# Tuning an antibody against a bacterial GH39 protein

A tyrosine sits at the end of one of this target's helices, just where the chain turns into a short loop, with a ring that can offer a flat surface and a hydroxyl that can hydrogen-bond. It belongs to a bacterial protein assigned to CAZy family GH39, and the sequence here may be just one domain of it. The binder was an antibody Fv. Every structure and binding effect below was predicted by computer, and none was measured.

Target sequence: MAAHVYLSPYYFSKLFKKYQGIGFNAWVNHQRMVSAKELLCHSDWSIASIARNLGFSQTSYFCKVFRQAYQVTPQAYRQQINARSQTEPF

Starting antibody: VH: EVQLEESGPELVRPGTSVKISCKASGYIFIFNTIGWVKQRPGHGFEWIGDISPQDGMTTNNEKFRGKAILTADTSSSTAYMQLSSLTSEDSAVYFCARGNKELGGKDYWGQGTSVTVSS VL: DIVLTQAAFSNPVTLGASASISCRSSKSLLDSDGITYLYWYLQKPGQSPQLLIYQASNRASGAPDRFSGSGSGTDFTLRISRVEAEDVGVYYCAQNLDLPVTFGGGTKLEIK

Modelled complex:
Amino acid sequence: MAAHVYLSPYYFSKLFKKYQGIGFNAWVNHQRMVSAKELLCHSDWSIASIARNLGFSQTSYFCKVFRQAYQVTPQAYRQQINARSQTEPF
Amino acid sequence: EVQLEESGPELVRPGTSVKISCKASGYIFIFNTIGWVKQRPGHGFEWIGDISPQDGMTTNNEKFRGKAILTADTSSSTAYMQLSSLTSEDSAVYFCARGNKELGGKDYWGQGTSVTVSS
Amino acid sequence: DIVLTQAAFSNPVTLGASASISCRSSKSLLDSDGITYLYWYLQKPGQSPQLLIYQASNRASGAPDRFSGSGSGTDFTLRISRVEAEDVGVYYCAQNLDLPVTFGGGTKLEIK
């Protein structure tokens, strides 16, 4: 159990950037997109339900972030993965 | 300045494989996708696929299943495309291109790699 | 697959005049996010393609302000005001709404 130490959000973000090489928000967004890929592959949840589960208040913003990361819509990605599971992998 | 430098022209025999490189500079490599596009006279442009170097995810054109394999090496900021079981239909110019993160589209392109498959 | 249709040649234009290049899509390129996923590229002779227009109507960095894009849904137009000799090349539309990503066949700009 870590000791209870108060860190200001500014100091935490600066320290995180120093050791990870990227900002904390960019790292969090990447983790959300990794989770989105898992849900797209392994669930039948709607795109809206996935967005809500990952903490996006608007589905359109989730779709924008996903497309910025991967240059493909969440739905198109799911369709490709579903086609792959019915054929040989790449 | 953003630059994508592709490997040089390839003259190869049918049935062999070739691996084309695309070395990126001038930006943080893992933040943008790299796409690959084939150009032949009479066939225009055909999209082959995209790769995200951050996690290795690819999106692929099913027409190139078993033909093209996309990889990336973050330590060298280099994307690769391997073409296998080459035939004359694979003779083309192959471009790599960077996906624009915010706006989409391919905002920077390599110079193209000519692949010629001859007997 | 989404098919993008372009005429192979533009109507010939004189230097300094305007030109228009059309692209028709087999499916609406307007997504539920309010964005139209239509892109225009120019490939000058012997060169790599360059992005001119993103999302149907927005000019890419480095594209001259004489280039503009318009259209909605399935019908799109690239307009070139005051055509210059350096504008010679083949203009391609492309869509990134659905996989596979597809390109139009290209329209060669002809100057009288």

Antibody residues carry H: for the heavy chain or L: for the light chain, numbered sequentially along each chain rather than by an antibody scheme. Residues without a prefix are the target's, so H30 is a target histidine. A script chose the substitutions, and each trial was built on and compared with the best design so far, called the parent.

## 1. H:G104T

H:G104T was predicted to be neutral. Threonine added a small, branched side chain to CDR-H3, where glycine had none. Neither the starting antibody nor this variant could be placed on the target with confidence, so there were no reliable contacts to compare. The starting antibody remained the parent.

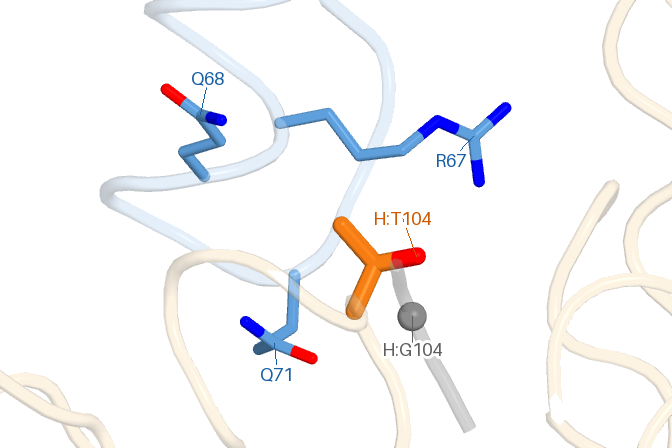
H:G104T near R67, Q68 and Q71, with the old side chain in gray, the new one in orange and target residues in blue. Dashes in these pictures mark polar contacts in a single prediction; the text follows the consensus of the predictions, so the two can differ.

## 2. L:L97F

With L:L97F, computed binding stayed about level. An aromatic ring replaced an aliphatic side chain in CDR-L3, keeping the position hydrophobic. The binding mode was still uncertain, and the leucine stayed.

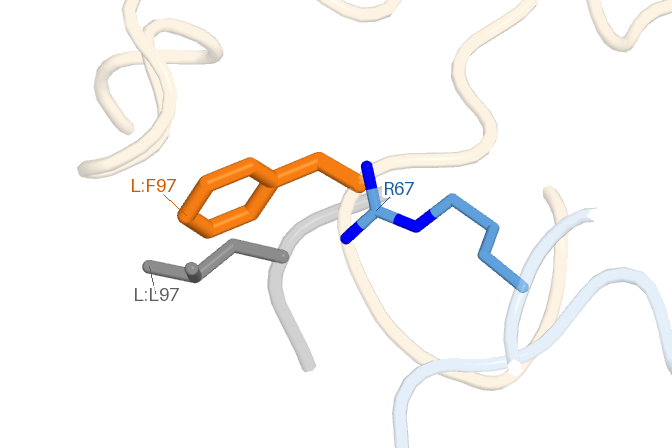
L:L97F shown with target R67.

## 3. H:G99I/L:L99Y

The pair H:G99I/L:L99Y was disfavored by the calculation. Both substitutions added bulk, one at the start of CDR-H3 and the other in CDR-L3. Without a trustworthy pose, the loss could not be traced to a contact or to either substitution alone. Both were dropped.

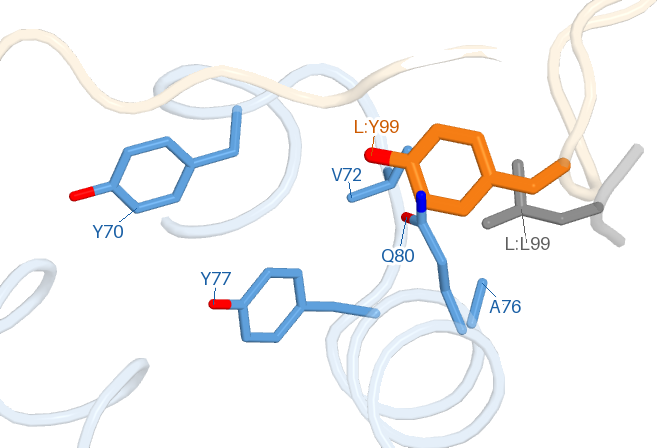
L:L99Y with Y70, V72, A76, Y77 and Q80 of the target.

## 4. H:K101R/L:D33G

H:K101R/L:D33G made little difference to predicted binding. The first substitution preserved a positive charge in CDR-H3, while the second removed a negative one from CDR-L1. The antibody's placement remained unresolved, and the parent was unchanged.

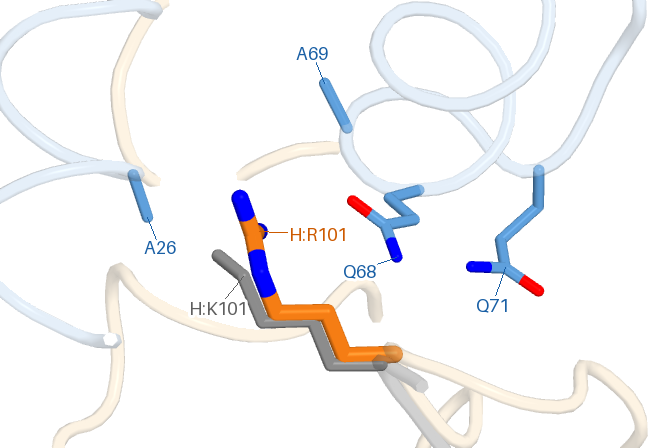
H:K101R near A26, Q68, A69 and Q71, with the old binder laid onto the new pose.

## 5. H:G99P/H:K101I

H:G99P/H:K101I was a poorer predicted binder. Proline restricts the backbone, and isoleucine replaces a flexible, charged side chain with a hydrophobic one. Both discarded variants that altered H:G99 might have suffered from losing a flexible glycine, but each carried another substitution and neither had a dependable pose.

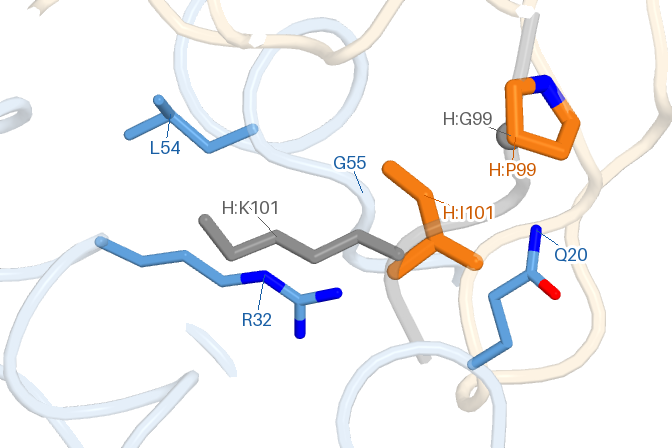
H:G99P/H:K101I with Q20, R32, L54 and G55, the old binder superimposed on the new pose.

## 6. H:G105Y

Computed binding went down with H:G105Y. A large ring in place of this CDR-H3 glycine may have restricted the shapes the loop could adopt, though no reliable contacts were available to support that idea. The glycine was kept.

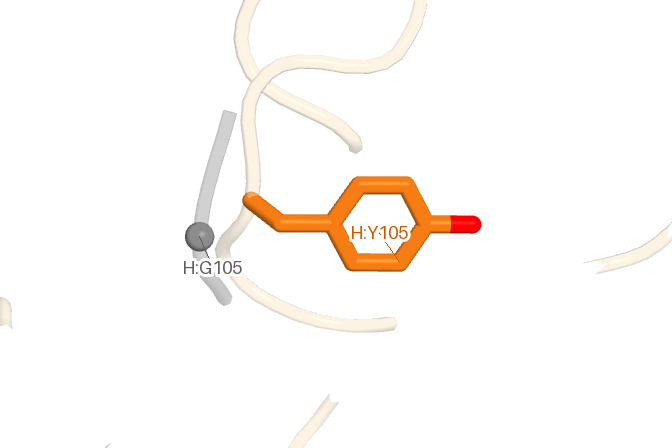
H:G105Y, with no target residue close enough to draw.

## 7. H:K101R/L:Y37M

The calculation rated H:K101R/L:Y37M about the same as the parent. Arginine again preserved the CDR-H3 charge, this time alongside the loss of a ring and its hydroxyl from CDR-L1. The pose was still in doubt, and neither substitution was carried forward.

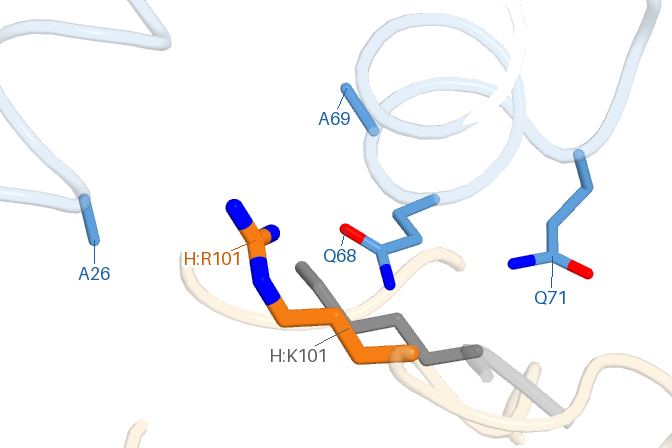
H:K101R alongside target A26, Q68, A69 and Q71.

## 8. H:T58R

H:T58R left predicted binding essentially unchanged. It put a long, positively charged side chain in place of a short polar one in CDR-H2, but produced no convincing placement on the target. The starting antibody was still the parent.

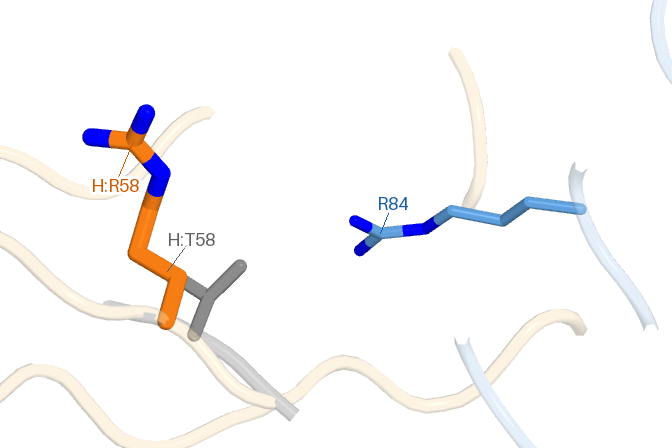
H:T58R shown with target R84.

## 9. H:F31W/H:Q54Y

H:F31W/H:Q54Y was predicted to bind more tightly, and it became the parent. Where the starting antibody had no settled position, this variant took up a defined one. H:W31 in CDR-H1 rested against I22 in a target loop and against A26 and H30 on a neighboring helix. H:Y54 in CDR-H2 continued along that helix, contacting H30, Q31 and V34 and hydrogen-bonding to Q31.

A26, H30 and V34 lie on successive turns, forming a stripe that broad rings could plausibly cover well. Tryptophan offers more surface than phenylalanine, and tyrosine adds a ring while retaining glutamine's ability to hydrogen-bond. Because the substitutions arrived together, the credit belongs to the pair.

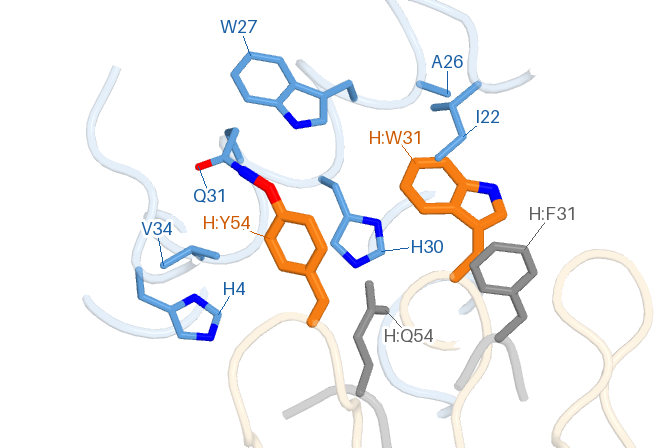
H:F31W/H:Q54Y with target I22, A26, W27, H30, Q31 and V34.

## 10. L:N96Y

L:N96Y was neutral in the calculation. In the parent, the backbone of this CDR-L3 asparagine hydrogen-bonded to R67, whereas the tyrosine only grazed that arginine. L:L99 also lost contact with Q80.

Elsewhere, H:W31 gained contact with W27 and a hydrogen bond to the Q20 backbone, and H:K101 formed a hydrogen bond to H30. The gains and losses may have roughly canceled. The asparagine was retained.

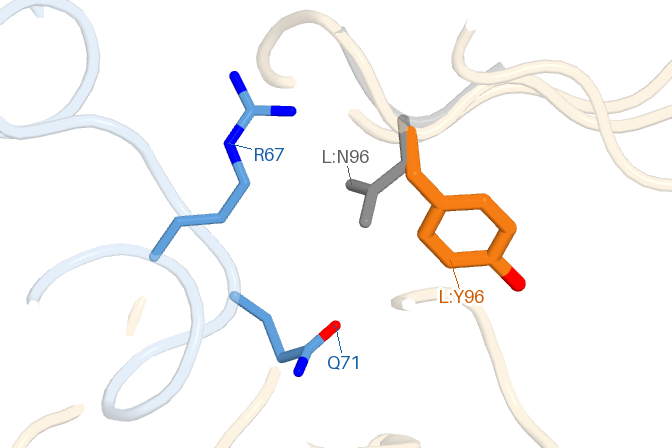
L:N96Y beside target R67 and Q71.

## 11. H:D55T

H:D55T was predicted to be strongly deleterious. The parent's CDR-H2 aspartate had nestled against V34 and Y70, forming a salt bridge with K37 and a hydrogen bond to Y70. With threonine there, the antibody could no longer be positioned reliably.

A carboxylate can pair with a lysine and accept a hydrogen bond from a tyrosine at the same time. Threonine has no charge and less reach, which probably cost the antibody an anchor linking two target helices. The variant was discarded.

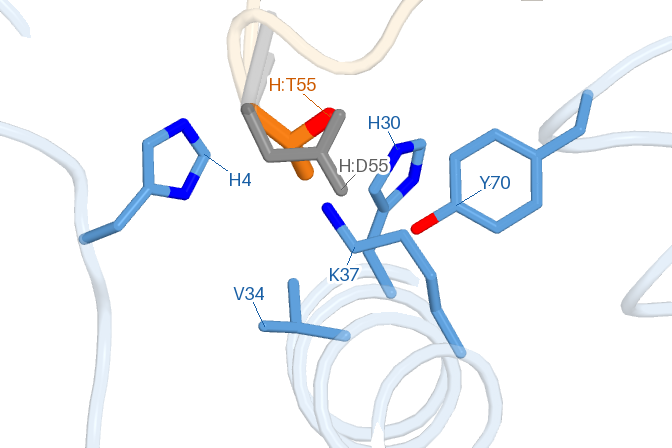
H:D55T near H30, V34, K37 and Y70, with the variant laid onto the earlier design's pose.

## 12. H:T58I

Computed binding went up with H:T58I, which joined the parent. Threonine and isoleucine alike made only glancing contact with Y77, so direct contacts did not explain the gain. The neighboring H:T59, however, now leaned on Y77, hinting at a small adjustment of CDR-H2. Arginine at position 58 had been neutral, but in a parent with no defined pose, so the two trials were not directly comparable.

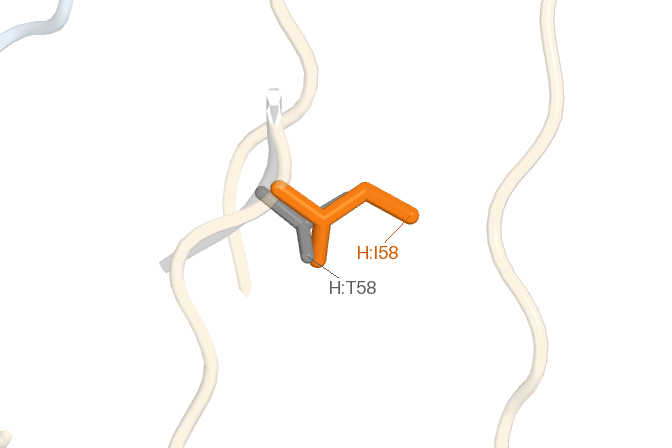
H:T58I, with no target residue within drawing range.

## 13. L:Y39W

L:Y39W was neither a better nor a poorer predicted binder to any clear degree. Neither ring at this CDR-L1 position made lasting contact with the target, which likely explains the tolerance. L:N96 picked up a hydrogen bond to the Q71 backbone, but no benefit followed, and the parent stood.

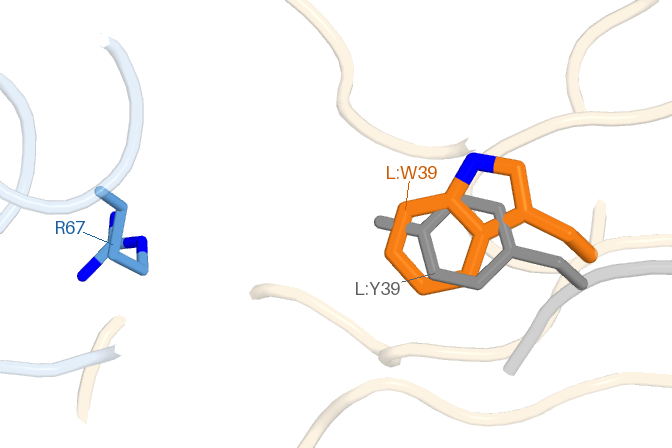
L:Y39W shown with target R67.

## 14. H:K101H

The calculation heavily disfavored H:K101H. The parent's lysine had reached from CDR-H3 to hydrogen-bond with H30 while lying against Q68. The histidine variant had no dependable binding mode and was dropped.

Histidine is shorter, stiffer and mostly uncharged, so it probably could not span both helices in the same way. A preference for a long, positive side chain would also fit the neutral arginine variants and the poorer isoleucine variant, although those had second substitutions and uncertain poses.

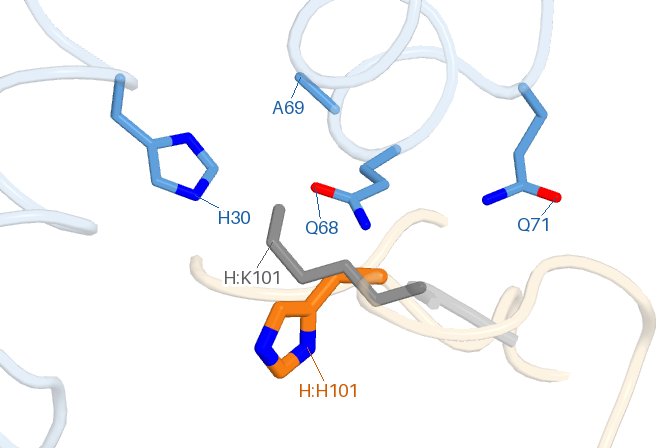
H:K101H among target H30, Q68, A69 and Q71.

## 15. H:N100K

H:N100K was predicted to bind far more weakly. The backbone hydrogen bond from this CDR-H3 position to Q71 survived, and H:L103 even gained contact with R67. The losses were farther away: H:I28 came off I22, H:W31 off A26, and H:Y54 no longer lay against Q31.

The longer, charged side chain may have altered CDR-H3 enough to tilt the other heavy-chain loops away from their helix, though the local contacts did not reveal how. Asparagine stayed.

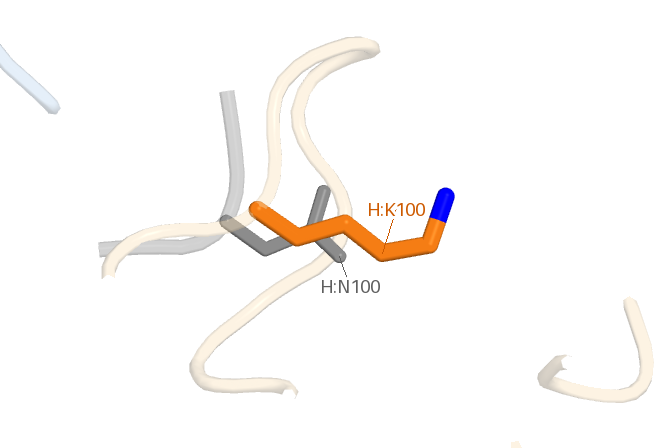
H:N100K, with no target residue near enough to be shown.

## 16. H:G104I

H:G104I was predicted to be beneficial and was carried into the parent. Glycine had only brushed Q71, whereas isoleucine settled against R67 and Q68. Around it, the H:G105 backbone gained a hydrogen bond to Q71, L:D33 formed a salt bridge with R67, and the L:L97 backbone hydrogen-bonded to the same arginine. H:T59 gave up its contacts with V72 and Y77.

Arginine and glutamine have nonpolar stems, and isoleucine may have covered these while steadying R67 for its light-chain partners. Threonine had made no difference here, perhaps because it is smaller and more polar, or because that earlier parent lacked a settled pose.

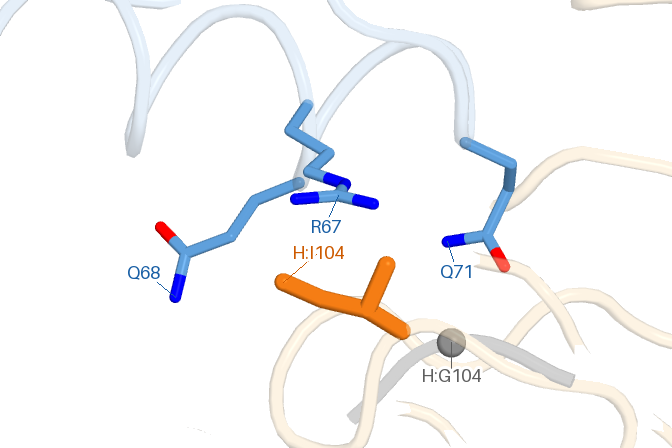
H:G104I next to target R67, Q68 and Q71.

## 17. H:S52W

Computed binding fell sharply with H:S52W. The small CDR-H2 serine had sat against Y70. Tryptophan kept that contact and extended to H30, M33 and A69, while H:W31 lost its contact with W27. The bulky ring may have wedged between the helices and disturbed the surrounding fit, so touching more of the target brought no advantage. The serine was kept.

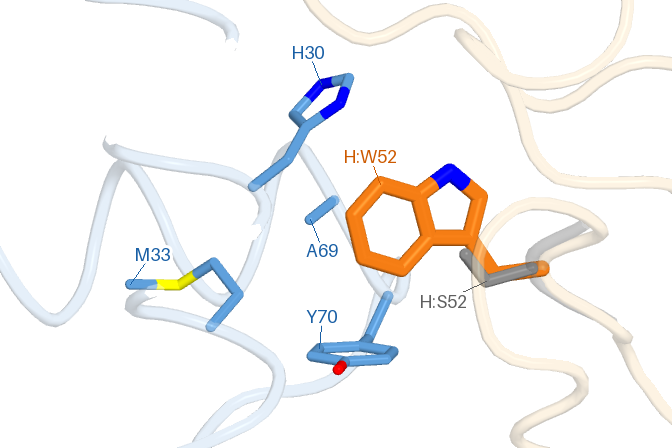
H:S52W with target H30, M33, A69 and Y70.

## The final design and what the target favors

The best design overall carried H:F31W/H:Q54Y/H:T58I/H:G104I. It was a far better predicted binder than the starting antibody, and its interface was modelled with confidence.

Final antibody: VH: EVQLEESGPELVRPGTSVKISCKASGYIFIWNTIGWVKQRPGHGFEWIGDISPYDGMITNNEKFRGKAILTADTSSSTAYMQLSSLTSEDSAVYFCARGNKELIGKDYWGQGTSVTVSS VL: DIVLTQAAFSNPVTLGASASISCRSSKSLLDSDGITYLYWYLQKPGQSPQLLIYQASNRASGAPDRFSGSGSGTDFTLRISRVEAEDVGVYYCAQNLDLPVTFGGGTKLEIK

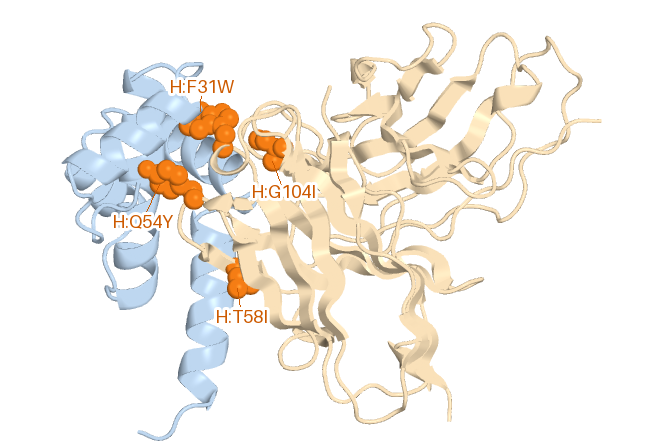
The whole final complex, with the target in pale blue, the antibody in pale orange and side chains that differ from the start as orange spheres.

The predictions favored broad aromatic coverage of the helix running from A26 to V34, supplied by H:W31 and H:Y54 together, with the tyrosine hydrogen-bonding to Q31. H:I28 and H:I30 extended this hydrophobic patch over Y19, I22 and W27.

Around Y70, they favored a carboxylate at H:55 that also paired with K37, and a small residue at H:52, with H:T33 and H:M57 completing the surroundings. Isoleucine was preferred to threonine at H:58, for reasons that remained unclear.

In CDR-H3, the calculations preferred asparagine to lysine at H:100, a long, positive side chain at H:101 reaching H30 and Q68, and a hydrophobic one at H:104 against R67 and Q68. Backbone groups of H:N100 and H:G105 engaged Q71. The light chain surrounded R67 with L:D31, L:D33, L:Y37 and the CDR-L3 backbone, while H:N60 and H:E62 reached Q80 and R84, although the value of these contacts was not isolated.

The largest predicted penalties marked what to avoid: removing the charge at H:55, swapping H:K101 for histidine, putting lysine at H:100, and crowding H:52 with a large ring. Less certainly, the predictions also favored leaving the glycines at H:99 and H:105 in place.